# Editing a nanobody against a crAss001_48 related protein

The target is a crAss001_48 related protein from Paraburkholderia phosphatilytica.

Target sequence: MMSDYQARVIEEFEELSDRLVKLQAFITSSPVHAALPDDERTRLAAQCAAMTTYAYVLLERIKAFGGLAA

Starting nanobody, numbered sequentially: QVQLQESGGGLEQAGDSLRLSCAASGLTSRNFAIGWFRQAPGKEREFVAYIRWSDGITYYTNSVKGRFTISRDNAKNTVYLQMNSLKPEDTAVYYCARGAAGLNAANENTQIYWGQGTQVTVSS

The two are predicted to dock like this:
Amino acid sequence: MMSDYQARVIEEFEELSDRLVKLQAFITSSPVHAALPDDERTRLAAQCAAMTTYAYVLLERIKAFGGLAA
Amino acid sequence: QVQLQESGGGLEQAGDSLRLSCAASGLTSRNFAIGWFRQAPGKEREFVAYIRWSDGITYYTNSVKGRFTISRDNAKNTVYLQMNSLKPEDTAVYYCARGAAGLNAANENTQIYWGQGTQVTVSS
């Protein structure tokens, strides 16, 4: 059983993960990305790393809620 | 709410085949992976295989490559694990799990939802 606060953290994680998949696909596969200046490509890689770190922090918080169902 | 239910486990002899099913309900996003982990007695749970829902990309741990196949049926919201050429070392409780597609789905620690497990026993 989960509180409203805990449910919002899980929802935030799911939304972040969706955005992360889209950013990864843009960096990996988009010709628009390939045509960007080097500095902007560097900033997008940094953004991807930051979002990945945030996703792992949210996962640790979710685990701390007493574990997910097993 | 996401719920996962495994079925299809049983007792088999080495060399036999077995198909596990994972019925998923409550799925609200296409950006996830569903996979299988297994835990042998006295051992830590280990990754077996996953399938990414959006594009069907699969990944397998080395010890099952060529013997196990993961697949999905989108109409039934079900993931299957076809296990061929079973070996006694495949004996374990097999767990279905759901994780986020943007993270490494082969990592036990990135899984959000787990099934209750189904026992597979392979005798020599």

Nothing here is measured in a lab: all structures and outcomes are computer predictions.

1. What happens when the nanobody's CDR3 loop takes Ala100His and Tyr113His? Predicted affinity is lower. Ala100 rests against the target's Phe13, and Tyr113 grazes its Ile10 and Glu14. With the histidines, the complex cannot be modelled reliably, so the cause is unclear.

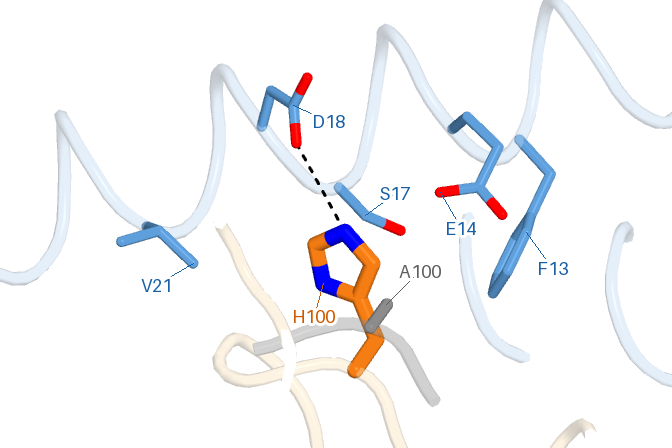
Ala100His near target Phe13 and Glu14, with the old side chain gray, the new one orange and target residues blue. Only one of the repeated predictions is pictured each time, with dashes for its possible hydrogen bonds; the text goes by what most predictions agree on, which may be fewer bonds.

2. How do Ser29Thr in CDR1 and Gly102Met in CDR3 fare? The predicted effect is negative. Ser29 hydrogen-bonds to target Asp18, and the Gly102 backbone to target Gln24. The variant's placement is uncertain; methionine may be too long for a spot so close to the target's helix.

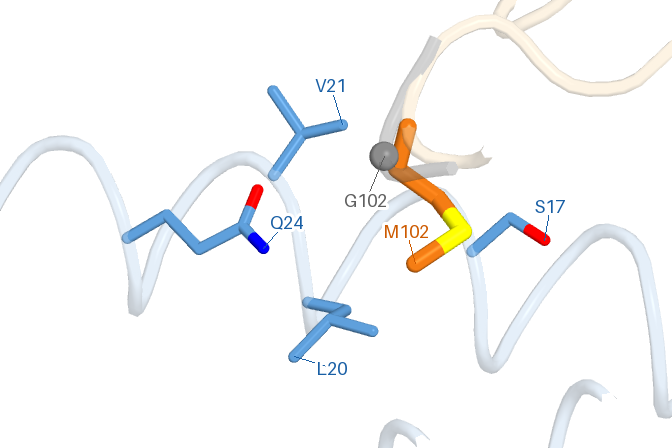
Gly102Met beside target Leu20, Val21 and Gln24.

3. What about Ala100Phe, Asn107Asp and Ile112Leu, all in CDR3? Predicted affinity is about the same, and the edits are dropped. Phe100 keeps the target's Phe13 and reaches Glu14. Leu112 adds target Leu59 and Ile62 to isoleucine's partners, Phe13 and Leu68. Residue 107 has no lasting contact either way. Extra packing evidently does not guarantee a gain.

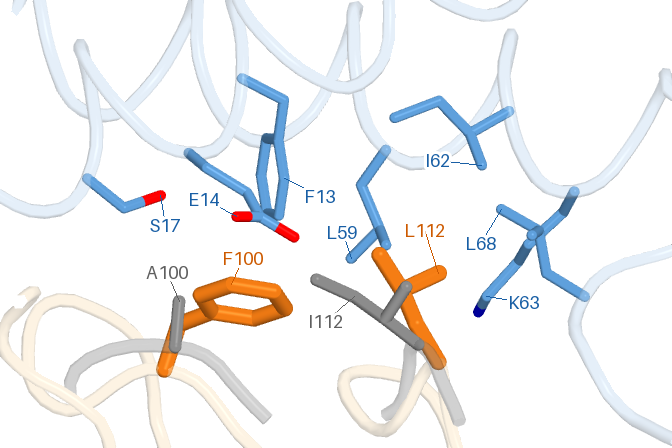
Ile112Leu and Ala100Phe among target Phe13, Glu14, Leu59 and Ile62.

4. What comes of Leu103Val with Ile112Pro? This candidate is a poorer predicted binder, with no dependable pose. Leu103 sits against target Phe13, Ala55 and Tyr56, while Ile112 meets Phe13 from another side. Shortening both side chains may leave this hydrophobic surface poorly covered.

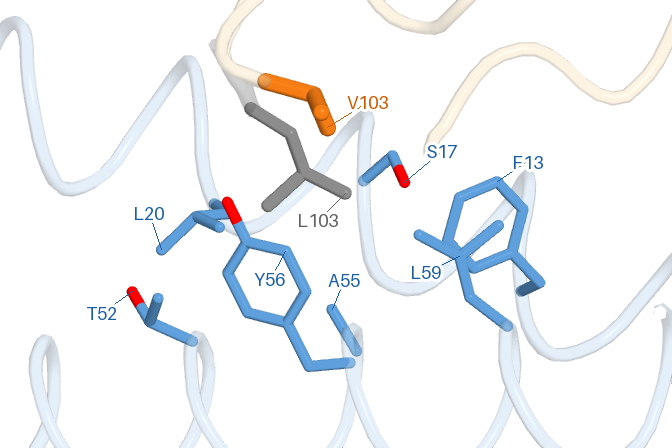
Leu103Val, laid onto the earlier design's pose, near target Phe13, Ala55 and Tyr56.

5. How does Leu103Pro do alongside Tyr113Asn? Predicted affinity falls, and the model cannot settle on a complex. Proline lacks leucine's reach toward the target's Phe13 and Tyr56 and constrains the loop, though losing Tyr113's light contacts could also matter.

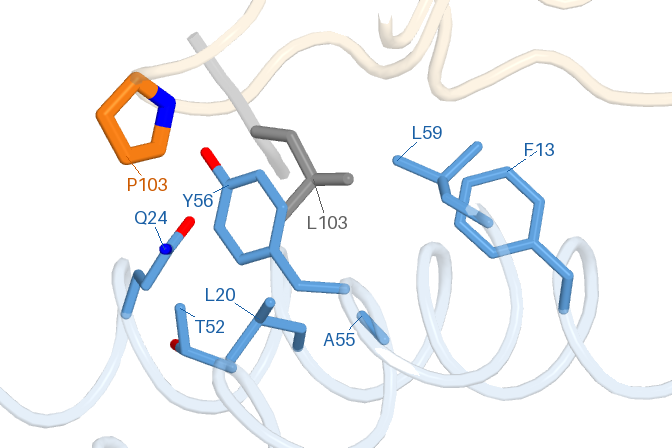
Leu103Pro, laid onto the earlier design's pose, near target Phe13 and Tyr56.

6. And Leu103Tyr by itself? The predicted effect is negative, and the pose is again doubtful. Here a single edit is responsible. The site formed by target Phe13, Ala55 and Tyr56 seems to suit leucine's shape better than a larger, flat ring with a polar tip.

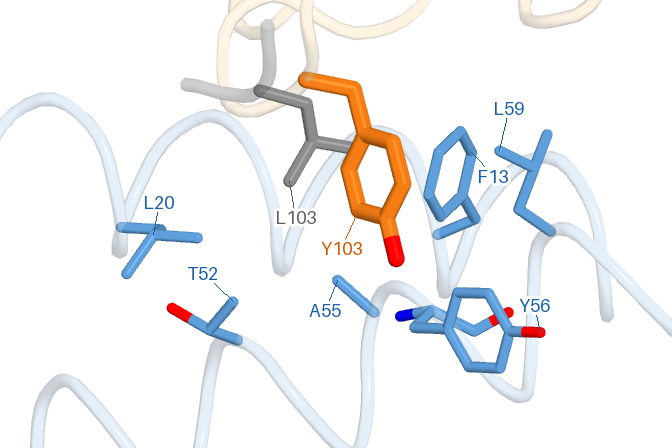
Leu103Tyr among target Phe13, Ala55 and Tyr56.

7. What do Arg98Trp, Leu103Asn and Thr110Arg do together in CDR3? They make a poorer predicted binder that cannot be placed with confidence. The edits remove the charge that pairs with target Glu14, put a polar group in leucine's hydrophobic site, and bring a long charged chain to where threonine meets target Tyr56 and Leu59. Any of these could be costly.

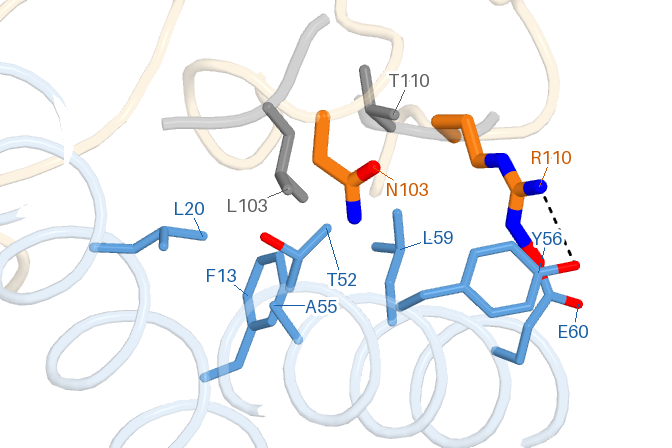
Leu103Asn and Thr110Arg near target Phe13, Tyr56 and Leu59.

8. What is the effect of Gly102Ala with Gln111Tyr? Predicted affinity is higher, making this the best design so far. Ala102 retains the backbone hydrogen bond to target Gln24 and gains packing against Leu20 and Val21, a natural fit for a methyl group. The nanobody's Ile112 also reaches target Ile62. Gln111 only brushes target Leu68 and Tyr111 has no steady partner, so alanine is the likelier contributor, though it is not tested alone.

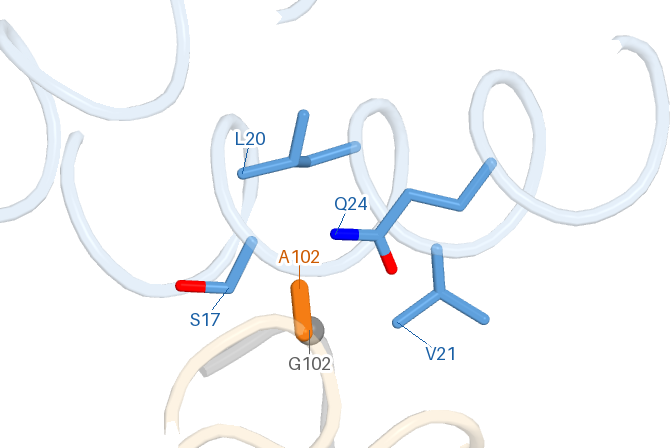
Gly102Ala beside target Leu20, Val21 and Gln24.

9. How about Asn31Ser in CDR1 with Thr110Leu? This is a much poorer predicted binder, and its pose is unreliable. Asn31 hydrogen-bonds to target Asp18 and packs against Asp18 and Val21, while Thr110 lies on target Leu59. Serine may be too short for its role, or leucine too bulky.

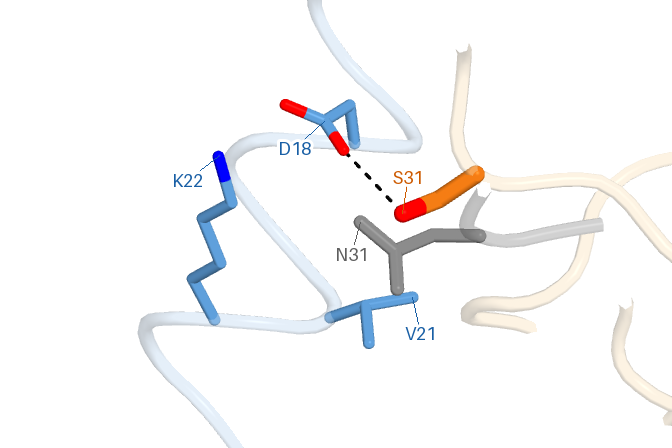
Asn31Ser near target Asp18, Val21 and Lys22.

10. What follows from Ser29His and Ala102Gln? The predicted effect is negative. His29 turns glancing contacts into packing on target Glu14 and a hydrogen bond to Asp18. Gln102 keeps target Leu20 and Val21 and bonds to Ser17, but loses the backbone bond to Gln24. That loss may outweigh the additions.

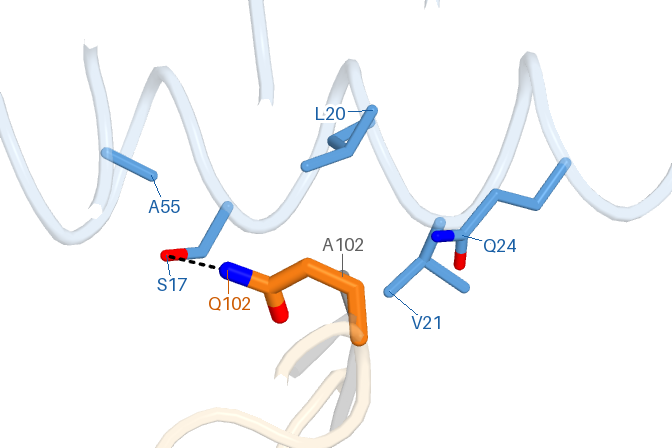
Ala102Gln among target Ser17, Leu20, Val21 and Gln24.

11. Where do Thr110Ile and Ile112Val lead? Predicted affinity is far lower, with no trustworthy complex to inspect. The changes look conservative, but isoleucine replaces a hydroxyl with extra bulk beside target Leu59, and valine has less reach toward target Phe13 and Ile62. Close shape matching may matter here.

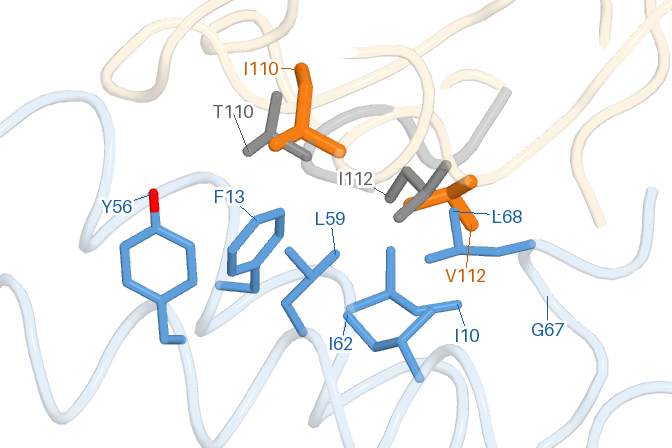
Ile112Val and Thr110Ile near target Phe13, Leu59 and Ile62.

12. How does the design respond to Ser29Lys and Ile112Phe? It becomes a poorer predicted binder, with an uncertain pose. Lysine might complement the target's Glu14 and Asp18, which Ser29 only skims, but a rigid ring may crowd isoleucine's place by target Phe13 and Ile62. The two effects cannot be separated.

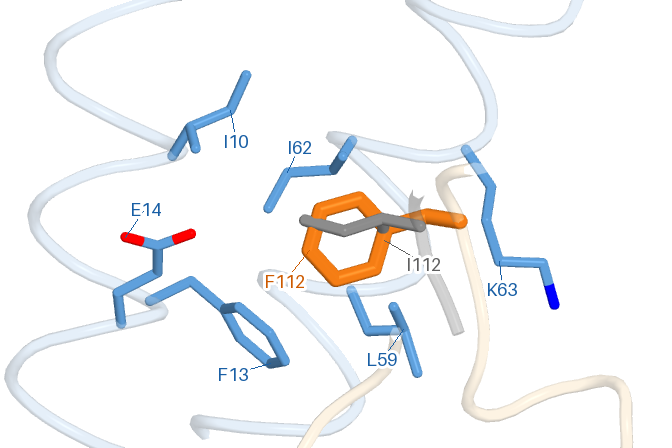
Ile112Phe near target Phe13, Leu59 and Ile62.

13. What do Asn31Tyr, Ala100Tyr and Ile112Leu bring? The predicted effect is positive, and all three carry forward. Tyr31 extends asparagine's packing on target Asp18 and Val21 to Lys22, now bonding to Asp18 through the backbone. Tyr100 keeps target Phe13 and adds packing and a hydrogen bond to Glu14, while Leu112 adds Leu59. Elsewhere, the nanobody's Arg30 forms a salt bridge with Asp18, and its Asn104 a backbone bond with target Tyr56. Candidate 3 has Leu112 without a gain, which hints at the tyrosines but does not isolate them.

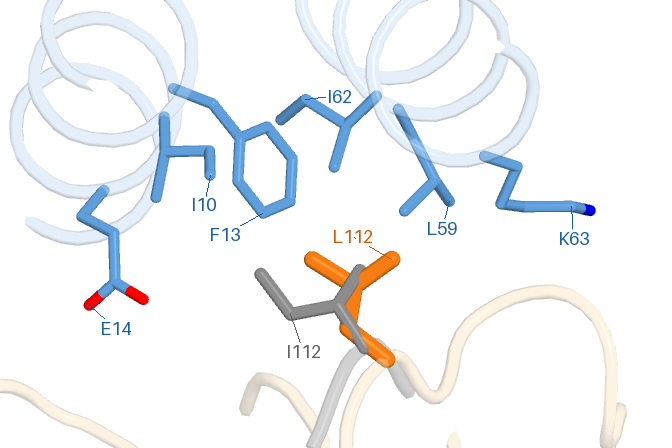
Ile112Leu among target Phe13, Leu59 and Ile62.

14. What does Ala101Pro do alone in CDR3? It gives a better predicted binder and becomes the best design so far. Alanine just grazes target Val21 and Gln24, whereas proline packs against Val21 and may also steady the loop. At target Asp18, the nanobody's Ser29 regains its hydrogen bond, while Arg30's contacts and Tyr31's backbone bond disappear, so those seem dispensable.

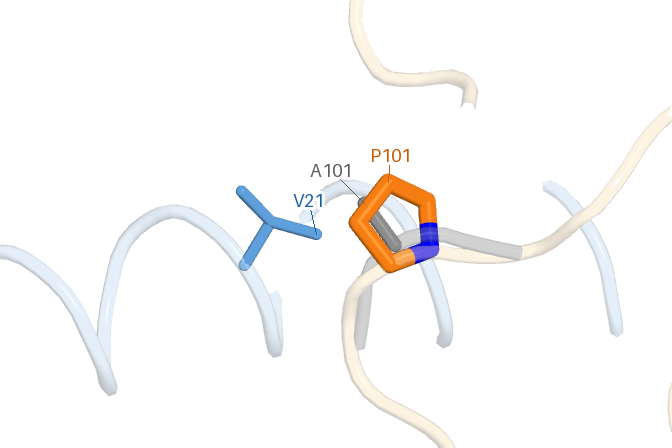
Ala101Pro beside target Val21.

15. How do Asn104Glu and Asn109Tyr in CDR3 turn out? Predicted affinity rises, and both edits stay. Glu104 preserves the backbone bond to target Tyr56. Where Asn109 makes only faint contact, Tyr109 lies against target Leu59 and Lys63, with a backbone bond to the latter. An aromatic ring suits both leucine and lysine's hydrocarbon stem, which may explain the gain.

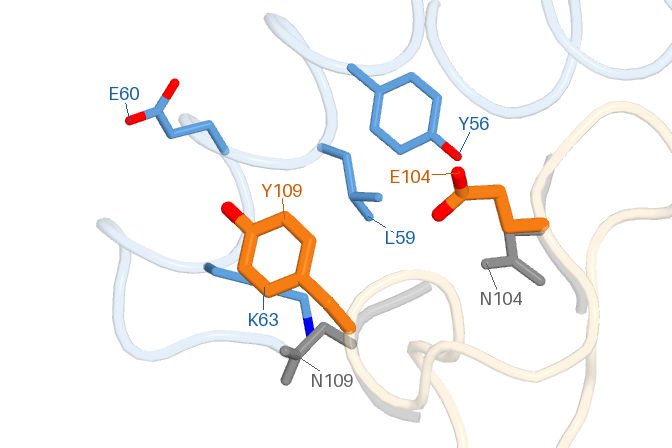
Asn109Tyr and Asn104Glu near target Tyr56, Leu59 and Lys63.

16. What results from Thr28Ile, Tyr109Asn and Tyr113Ser? The predicted effect is negative. Residue 28, in CDR1, makes no stable contact before or after. Asn109 keeps the backbone bond to target Lys63 but gives up the ring's packing, and Ser113 loses tyrosine's contact with target Leu68. A backbone bond from the nanobody's Tyr111 to Lys63 also goes. Thinner coverage of this patch is a plausible cause.

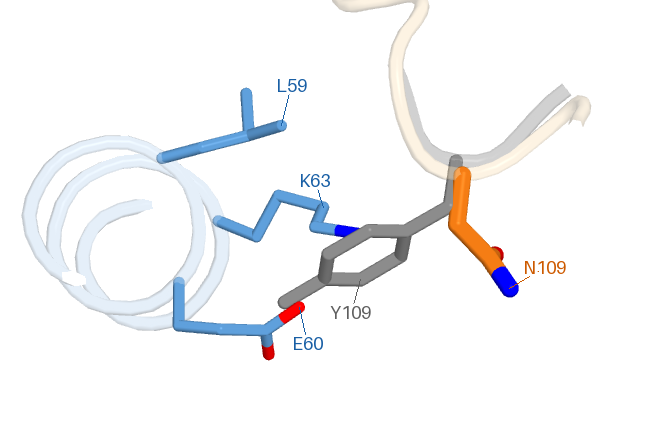
Tyr109Asn near target Leu59 and Lys63.

17. What about Pro101Ser with Tyr109Asp? Predicted affinity is much lower. Ser101 only brushes target Val21 and Gln24. Asp109 keeps the backbone bond and forms a salt bridge with target Lys63, but the ring's packing is gone, as are the contacts that the nanobody's Tyr111 and Leu112 make with Lys63. An exposed charge pair apparently cannot make up for these losses.

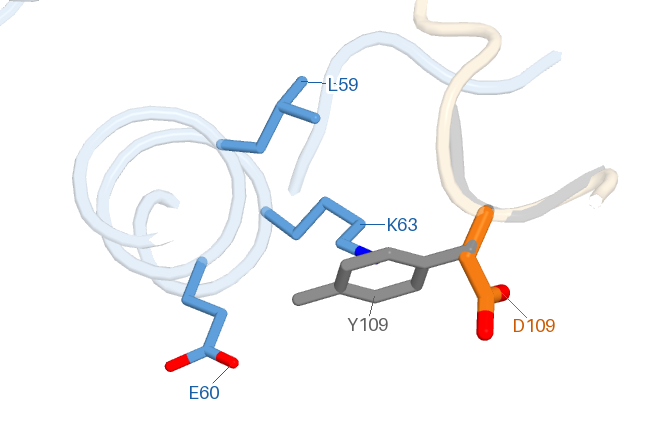
Tyr109Asp near target Leu59, Glu60 and Lys63.

Candidate 15 is the best overall, a far better predicted binder than the start, with a confidently modelled interface. It carries Asn31Tyr, Ala100Tyr, Ala101Pro, Gly102Ala, Asn104Glu, Asn109Tyr, Gln111Tyr and Ile112Leu.

Final sequence: QVQLQESGGGLEQAGDSLRLSCAASGLTSRYFAIGWFRQAPGKEREFVAYIRWSDGITYYTNSVKGRFTISRDNAKNTVYLQMNSLKPEDTAVYYCARGYPALEAANEYTYLYWGQGTQVTVSS

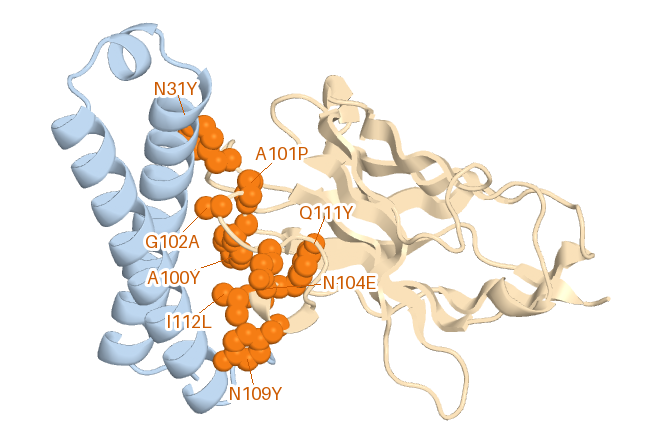
The final complex, with the target pale blue, the nanobody pale orange and side chains that differ from the start as orange spheres.

The predictions favor a binder that covers the target's hydrophobic helical face with closely fitted CDR3 side chains. Leu103 sits on target Phe13 and Tyr56, and Leu112 spans Phe13, Leu59, Ile62, Lys63 and Leu68. Compact Pro101 and Ala102 suit the target's Leu20 and Val21 patch, with the Ala102 backbone bonded to Gln24. Tyrosines fit around the edges: Tyr31 on target Asp18, Val21 and Lys22, Tyr100 on Phe13 and Glu14, Tyr109 on Leu59 and Lys63, and Tyr113 on Leu68. Polar support comes from Arg98 to target Glu14, Ser29 to Asp18, and backbone bonds to Tyr56 and Lys63.

The predictions argue against replacing the nanobody's Leu103 or Thr110, putting long side chains at 102, straying from leucine or isoleucine at 112, and trading the ring at 109 for a small polar or charged group. Most of these warnings rest on combined edits, and only Leu103Tyr is shown to be unfavorable on its own.